Fitting an antibody to an archaeal Pcc1-like subunit

The site on this archaeal Pcc1-like subunit of the KEOPS complex poses a mixed chemical problem. A strand offers backbone hydrogen bonds, while the helix beside it sets hydrophobic side chains among charged arginines. An antibody Fv must cover both without stranding their polar groups.

Target: MAGALEANSTIELTFRNFETARIVHDSLKPEELLPKGTRVEVKINLRKNNLSLDINAKDTAALRATINSFLRWVAVARDMTKV

Starting Fv: VH: QVQLVQSGAEVKKPGSSVKVSCKASGGTLSKYTIGWVRQAPGQGLEWVGSVIPFLDIINYARKFQGRVTITADKSSNIAYMELTSLRFEDTAVYYCARSGEIKEKGYELEPSYYLEVWGQGTTVTVSS VL: QSALTQPPSASGSPGQSVTISCTGTYNDVGDFELVSWYQQHAGKVPKLMIFEVNKRPSGVPDRFSGSKSGNTASLTVSGLQAEDEADYYCSSFLLSSFRWVFGGGTKLTVL

Co-folded model of the target and the binder:
């Protein structure tokens, strides 16, 4: 049996406008299903300008890595909105 | 060296709003966390909220949710904090502070979770 | 309420060492790796003294040191000097809620 998920985070990201929040959400949604080898569970919800991430990871290191990876994807998604 | 220069003191009536500005000189706000921390007279430091300008990410302390709006103007290197529905207990010095640099680490962005550079503070007095 | 508990005061004589504790309360701190310490002289702005538990910014004397054990972080001021008389605040970033918290502060008196 795989180890228990022992670290959790609820992150609420507020964006200036709904368009930006939606684009970021759509860019992050595929990552919800695919954290290979980290034993990480992620749930992503969008409400208006708010993006909510619920993260459960095996330990704090995996939690921190997951958060940092999502921040990179936010930066990528933001660059796409400038195009 | 970077300096954060804040707008001047404000005297406000209960129920009104205040908007405090924080301008970086000798540096940028873009790839940093900009935190807002207040200190009521004789009291400790209290985090109000923060923004990461280049990611457009804003976080608020639960106590202030619904009354505070934090923004940043990337082109002018200014961050703002606006507090509405002011109460007597909102009387405080309001500080802006810039974190350490957000670092790129492989395919991750790693924020710094400490407040390195502090503005001079803006005294907000709520009085009738 | 503050999730980080500090003693309200601490004191020492010049040349001695003083340690100020910062204890996370019940379920509020993970591995406690994101602790920082701020010095504030009366009427002045806070100054970062320690970050990431035990790292010093450039310009902070090495007589200021930080450590942790379990859910307690500590700031140690060795070779105490009159100018060290100030309020000291610990702060942590809580990954579980993605929020900052500050301790209530400790007034350090140099006797």
């Amino acid at each position: 049996m795989a180890g228990a998920l022992e670290a959790n985070s609820t992150i609420e990201l507020t964006f200036r406008n709904f368009e930006t929040a939606r684009i970021v959400h759509d860019s992050l949604k595929p990552e919800e299903l695919l954290p290979k080898g980290t034993r990480v569970e992620v749930k992503i919800n969008l409400r208006k300008n708010n993006l909510s991430l619920d993260i459960n990871a095996k330990d704090t290191a995996a939690l921190r890595a997951t958060i940092n990876s999502f921040l990179r994807w936010v930066a990528v998604a933001r660059d796409m909105t400038k195009v | 060296q970077v300096q954060l220069v804040q707008s001047g003191a404000e005297v406000k009536k209960p129920g009104s709003s205040v908007k405090v500005s924080c301008k970086a000189s000798g540096g940028t706000l873009s790839k940093y966390t900009i935190g807002w921390v207040r200190q009521a007279p004789g009291q400790g430091l209290e985090w109000v909220g923060s923004v990461i300008p280049f990611l457009d990410i804003i976080n608020y302390a639960r106590k202030f949710q619904g009354r505070v709006t934090i923004t940043a103007d990337k082109s002018s290197n200014i961050a703002y904090m606006e507090l509405t529905s002011l109460r007597f207990e909102d009387t405080a010095v309001y500080y802006c502070a810039r974190s350490g640099e957000i670092k790129e680490k492989g395919y991750e962005l790693e924020p710094s979770y400490y407040l390195e550079v502090w503005g001079q503070g803006t005294t907000v007095t709520v009085s009738s | 309420q503050s999730a980080l508990t500090q003693p309200p005061s601490a004191s020492g004589s010049p040349g001695q060492s003083v340690t100020i504790s910062c204890t996370g309360t019940y379920n509020d701190v993970g591995d406690f790796e994101l602790v920082s310490w701020y010095q504030q002289h009366a009427g002045k702005v806070p100054k970062l003294m320690i970050f990431e538990v035990n790292k010093r910014p450039s310009g902070v004397p090495d007589r200021f040191s930080g450590s942790k054990s379990g859910n307690t972080a500590s700031l140690t001021v060795s070779g105490l000097q009159a100018e060290d008389e100030a309020d000291y605040y610990c702060s942590s970033f809580l990954l579980s809620s993605f929020r900052w918290v500050f301790g209530g502060g400790t007034k350090l008196t140099v006797l």

All structures and effects on binding here are computational predictions, not measurements. Antibody residues carry HC or LC for heavy or light chain, and unmarked residues belong to the target. Numbering is sequential along each chain. Each variant is made from, and compared with, the best design so far, called the incumbent.

The first variant, LC F32Y, is predicted to be affinity-neutral. The phenylalanine in CDR-L1 has no consistent contact with the target, whereas the tyrosine rests against Thr60. The added contact brings no evident benefit, and the starting design stays.

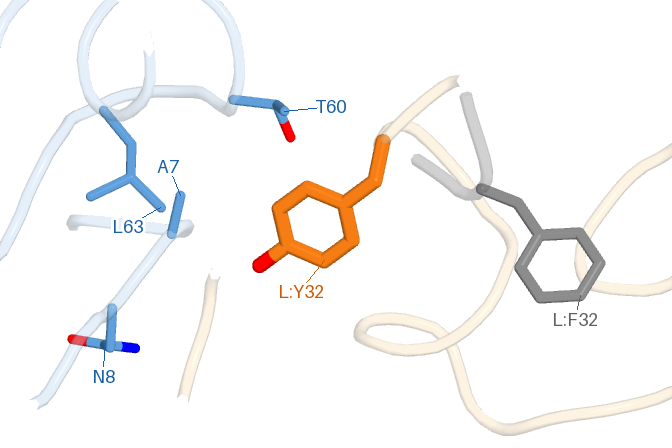
LC F32Y near Ala7, Asn8, Thr60 and Leu63, with the old side chain overlaid in gray, the new one in orange and target residues in blue. In every panel, a dashed line is a polar contact in that particular model; a bond that most other predictions lack is treated as absent in the text.

In a word, the prediction for HC I58E with HC Y107F is better. In CDR-H2, HC Glu58 keeps the backbone hydrogen bond to Thr14 and trades packing on that residue for a salt bridge to Arg16. In CDR-H3, HC Tyr107 only grazes the helix, while phenylalanine lies against Arg72 and Trp73 and hydrogen-bonds to Arg72 through its backbone. Either mutation could be responsible, and both are carried forward.

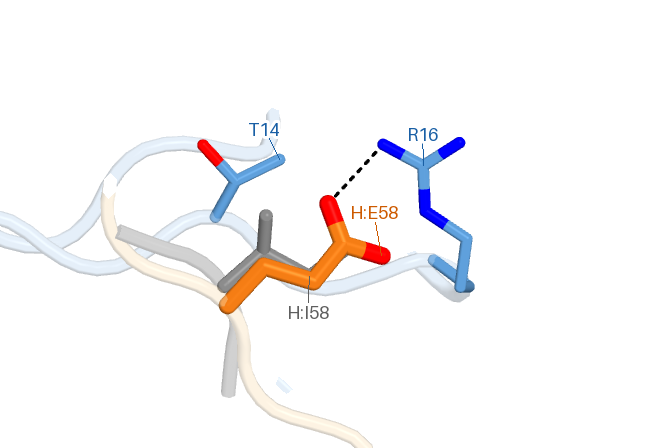
HC I58E beside Thr14 and Arg16.

Upon HC D56E, the complex is predicted to form more readily. The incumbent's aspartate lies against Arg16 and Arg78. Glutamate keeps these contacts and adds a backbone hydrogen bond with Arg16 and a salt bridge to Arg78. Its extra methylene probably lets backbone and carboxylate engage at once. Although HC Phe54, HC Leu55 and HC Ile57 give up contacts, this variant becomes the incumbent.

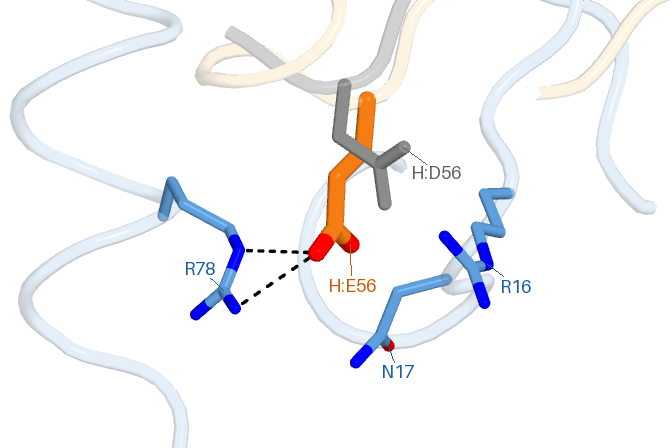
HC D56E with Arg16, Asn17 and Arg78.

Computed against the incumbent, HC E104Y is negative for binding. Tyrosine touches Arg72 but cannot replace the salt bridge that this CDR-H3 glutamate makes to it, and HC Glu110 loses its bridge to Arg64. The missing charge beside Arg72 is a likely cause, and glutamate stays.

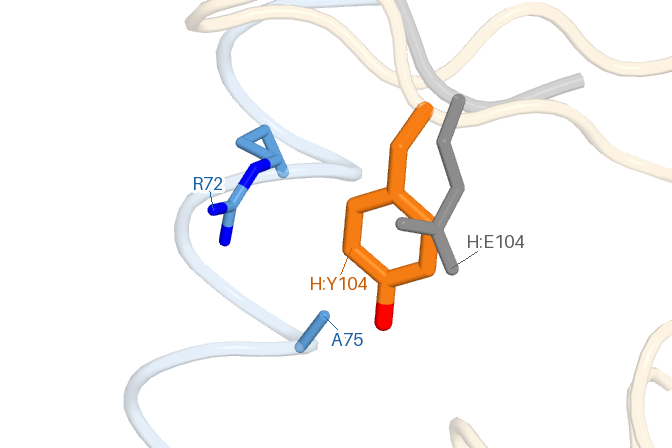
HC E104Y with Arg72 and Ala75.

HC P111F is predicted to be strongly affinity-reducing. Both residues sit against Leu71, but contacts shift across CDR-H2 and CDR-H3: HC Asn59 leaves Leu13, HC Ile57 meets it, and HC Glu110 loses its bridge to Arg64. The large ring may not fit without displacing the loops, so proline is retained.

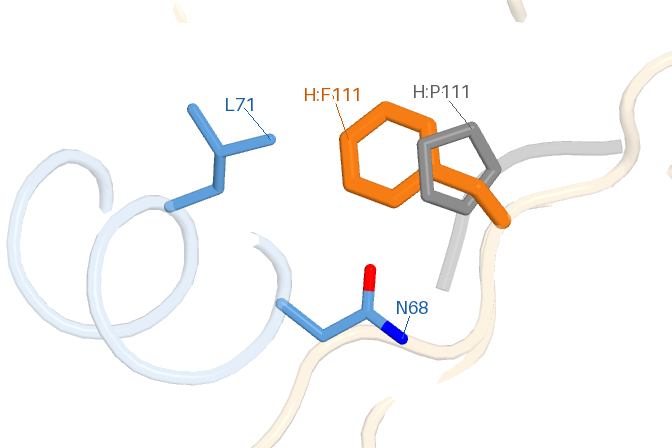
HC P111F beside Asn68 and Leu71.

The one-word forecast for LC S96G is worse. Glycine preserves the backbone hydrogen bond from CDR-L3 to Thr10 and even adds one to Ser9, so the contacts do not explain the result. Serine stays.

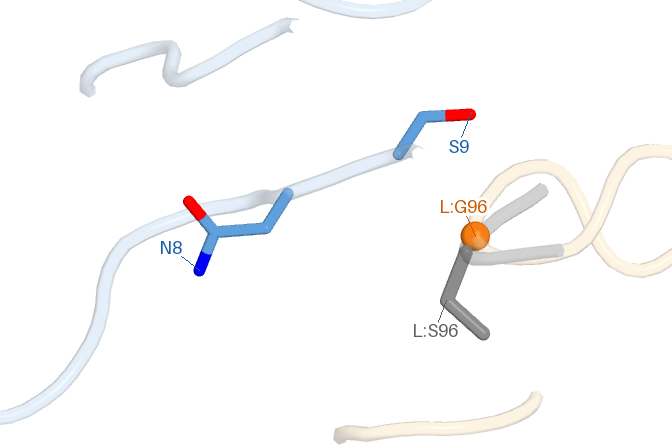
LC S96G near Asn8 and Ser9.

With HC E56I and HC L109P, the modelled complex forms far less readily. Isoleucine still touches Arg78 but loses the salt bridge to it and the backbone bond with Arg16. Proline keeps leucine's contacts with Leu71 and Arg72 but loses the backbone bond to Asn68, plausibly because it has no amide hydrogen. The two effects cannot be separated, and neither mutation is kept.

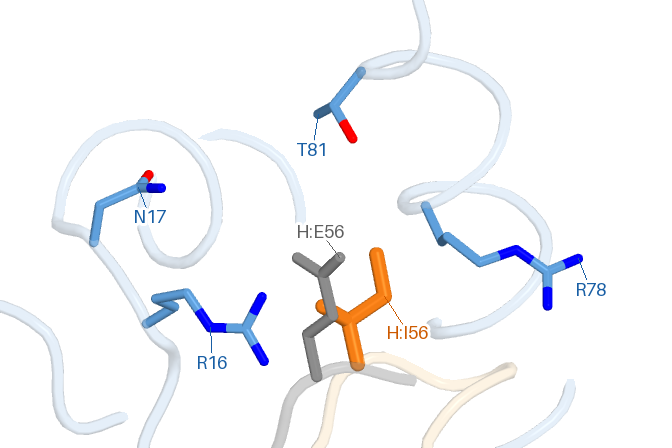
HC E56I with Arg16, Asn17, Arg78 and Thr81.

For HC E104K with LC S97Y, the computed outcome is strongly negative for binding. Lysine replaces the salt bridge to Arg72 with a close approach of like charges, while LC residue 97 only brushes Ser9 and Thr10 in either form. Repulsion is the likelier explanation and agrees with HC E104Y, though lysine is not tested alone. The pair is discarded.

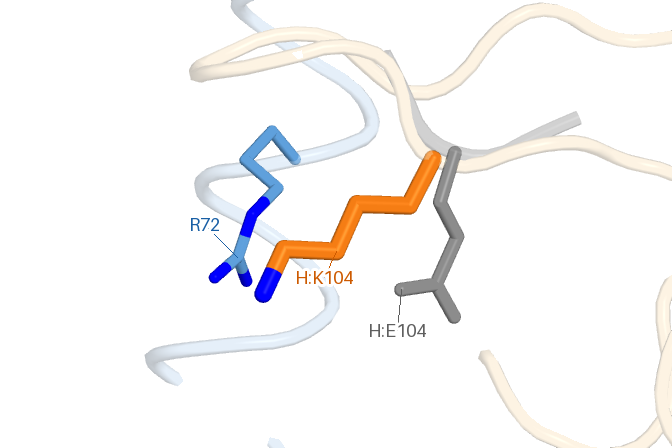
HC E104K beside Arg72.

HC N59W is predicted to be affinity-enhancing. Asparagine and tryptophan both contact Leu13 on the strand, but the indole offers a broader nonpolar face, which probably suits leucine better. The framework residue HC Lys74 also ceases to lie near the like-charged Arg78, which may help. This variant becomes the incumbent.

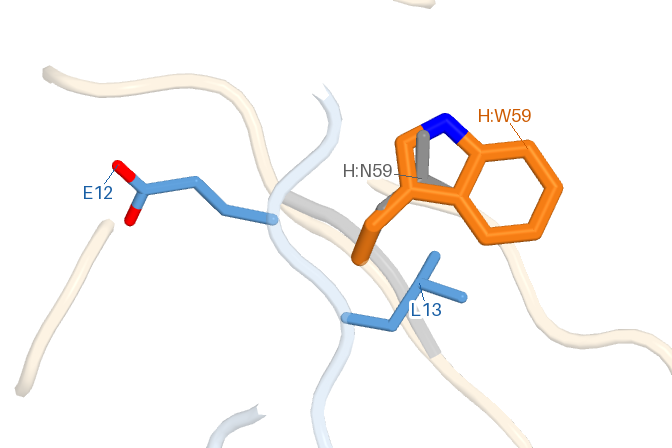
HC N59W with Glu12 and Leu13.

Summed up in a word, the expected effect of HC F107W is neutral. Phenylalanine now contacts only Arg72, whereas tryptophan also reaches Trp73 and Val76 and makes a backbone hydrogen bond to Arg72. Covering more of the helix here earns no clear advantage, so phenylalanine stays.

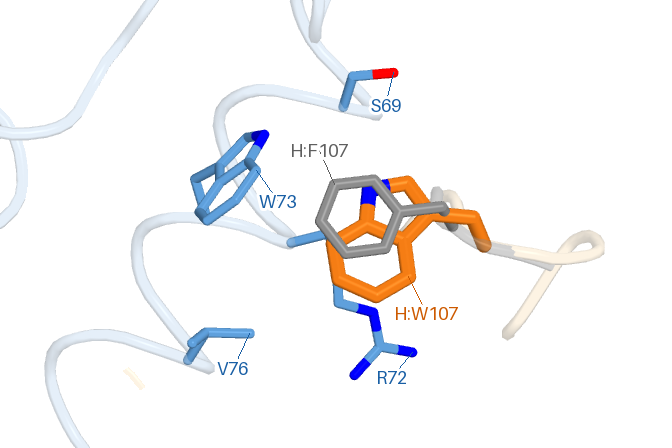
HC F107W with Ser69, Arg72, Trp73 and Val76.

Upon HC I57V and LC S97V, the complex is predicted to form about as readily. HC Val57 keeps isoleucine's contact with Phe15 and adds Leu13, while LC Val97, like serine, hardly meets the strand. A smaller branched residue seems adequate against Phe15, but the incumbent stands.

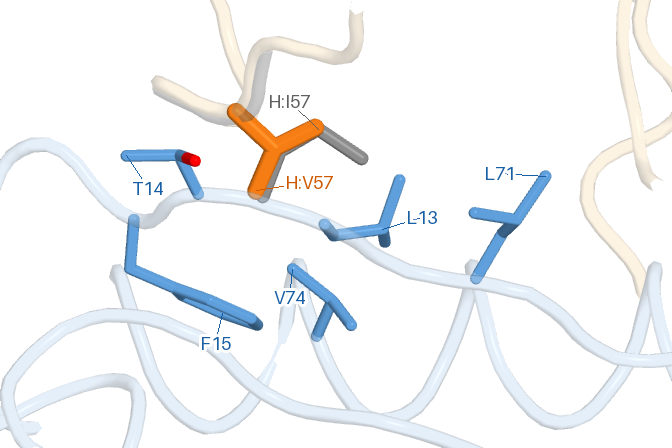
HC I57V among Leu13, Thr14, Phe15, Leu71 and Val74.

Computed against the incumbent, HC F54Y with LC V29F is flat for binding. Either ring at HC position 54 only skims Arg78. LC Phe29 gives up valine's packing on Ala7 and its backbone bond to Thr60, suggesting that these CDR-L1 contacts matter little. Neither mutation is adopted.

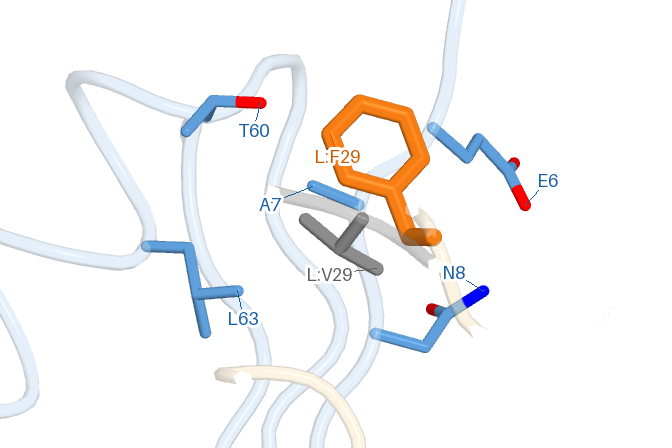
LC V29F near Ala7, Asn8, Thr60 and Leu63.

HC E56F with HC L109R is predicted to be affinity-reducing. The backbone bonds to Arg16 and Asn68 survive, but phenylalanine merely rests on Arg78 where glutamate forms a salt bridge. Arginine keeps leucine's contacts and adds Ala75, yet brings positive charge to an arginine-rich helix. Either change in charge could be costly, and both are dropped.

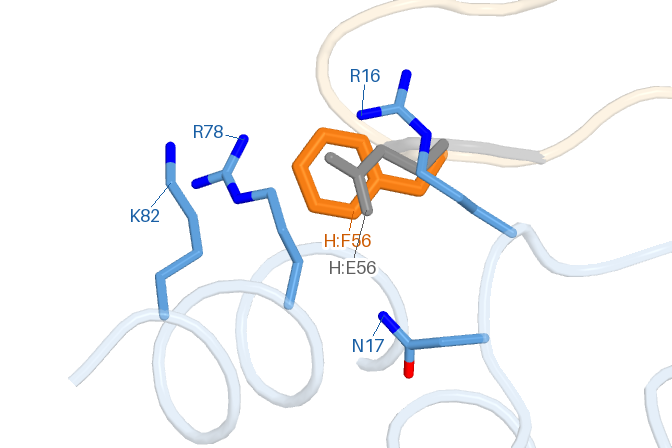
HC E56F with Arg16, Asn17, Arg78 and Lys82.

For HC F107A, the prediction in a word is neutral. Alanine loses the ring's packing on Arg72 and scarcely reaches the helix. Together with the tryptophan variant, this suggests that side-chain size matters little here. The incumbent is unchanged.

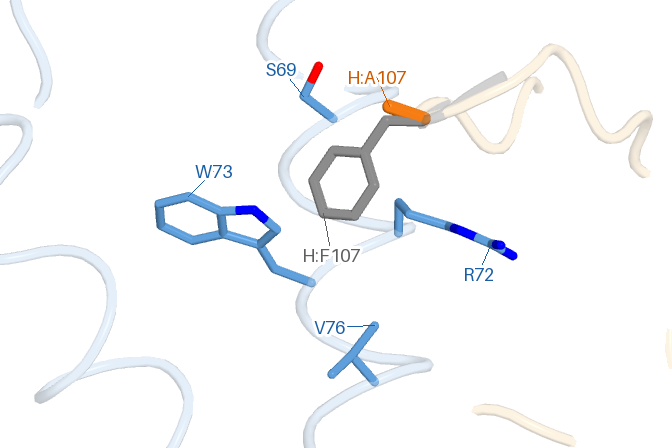
HC F107A with Ser69, Arg72, Trp73 and Val76.

With HC P111S, the modelled complex forms about as readily. Serine loosens the contact with Leu71, and HC Glu110 loses Arg64 and Asn68, while HC Arg62 gains a salt bridge to Glu12 and LC Gly30 a backbone bond to Thr60. Since the Arg64 bridge disappears here too, bulk seems the better explanation for the HC P111F result. Proline stays.

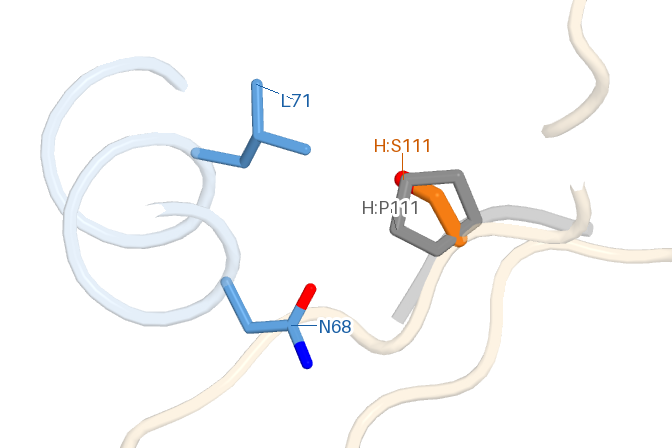
HC P111S beside Asn68 and Leu71.

Computed again, now on the incumbent carrying HC Trp59, LC S96G is flat for binding. The backbone bond to Thr10 persists, while Arg16 gains a salt bridge from HC Glu58 and loses its hydrogen bond with HC Ala72. The earlier penalty may depend on context or reflect variation between predictions. Serine is retained.

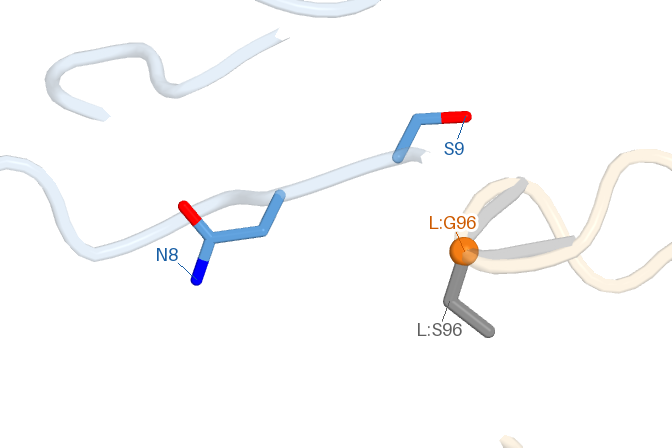
LC S96G with Asn8 and Ser9.

HC E58F with LC N27V is predicted to be affinity-neutral. Phenylalanine keeps the backbone bond to Thr14 and lies along Thr14, Phe15 and Arg16, while neither residue at LC position 27 makes lasting contact. HC Glu58 lacks its Arg16 salt bridge in this incumbent, which may explain why its charge is replaceable. Neither mutation is kept.

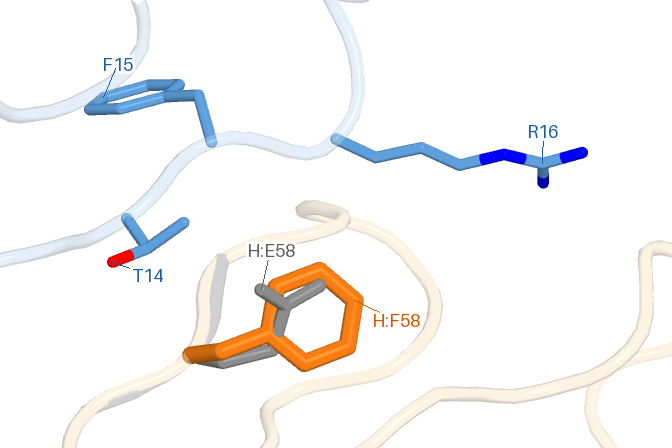
HC E58F with Thr14, Phe15 and Arg16.

The best design overall carries HC D56E, I58E, N59W and Y107F, with the light chain unchanged. It is predicted to bind far better than the starting Fv, and its interface is modelled with confidence.

Final Fv: VH: QVQLVQSGAEVKKPGSSVKVSCKASGGTLSKYTIGWVRQAPGQGLEWVGSVIPFLEIEWYARKFQGRVTITADKSSNIAYMELTSLRFEDTAVYYCARSGEIKEKGFELEPSYYLEVWGQGTTVTVSS VL: QSALTQPPSASGSPGQSVTISCTGTYNDVGDFELVSWYQQHAGKVPKLMIFEVNKRPSGVPDRFSGSKSGNTASLTVSGLQAEDEADYYCSSFLLSSFRWVFGGGTKLTVL

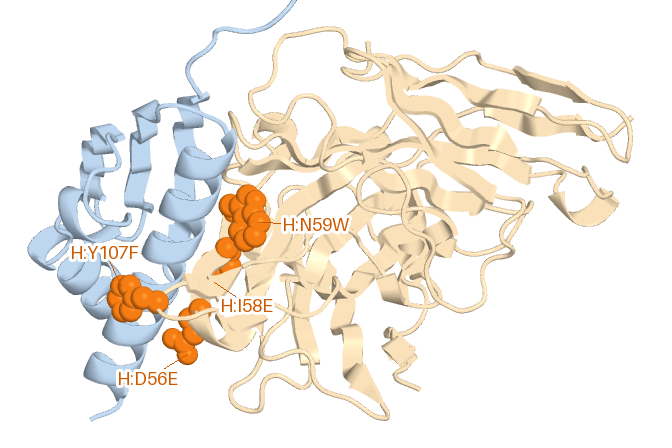
The final complex, with the target in pale blue, the antibody in pale orange and side chains that differ from the start as orange spheres.

The predictions favor acidic side chains facing the helix arginines, especially HC Glu56 at Arg78 and HC Glu104 at Arg72, and a broad aromatic, HC Trp59, against Leu13. In the favored model, HC Leu55, HC Ile57, HC Leu109 and LC Phe98 cover the hydrophobic surface of strand and helix. Backbone hydrogen bonds join HC positions 56, 58 and 109 to Arg16, Thr14 and Asn68, and CDR-L3 to Ser9 and Thr10. HC positions 58 and 107 and the tested CDR-L1 sites appear tolerant of different side chains.

The predictions also favor a compact residue, proline or serine, at HC position 111. They argue against a bulky ring there, against removing or reversing the negative charge at HC position 104 and, on evidence from paired mutations only, against hydrophobic residues at HC position 56 and proline or arginine at HC position 109.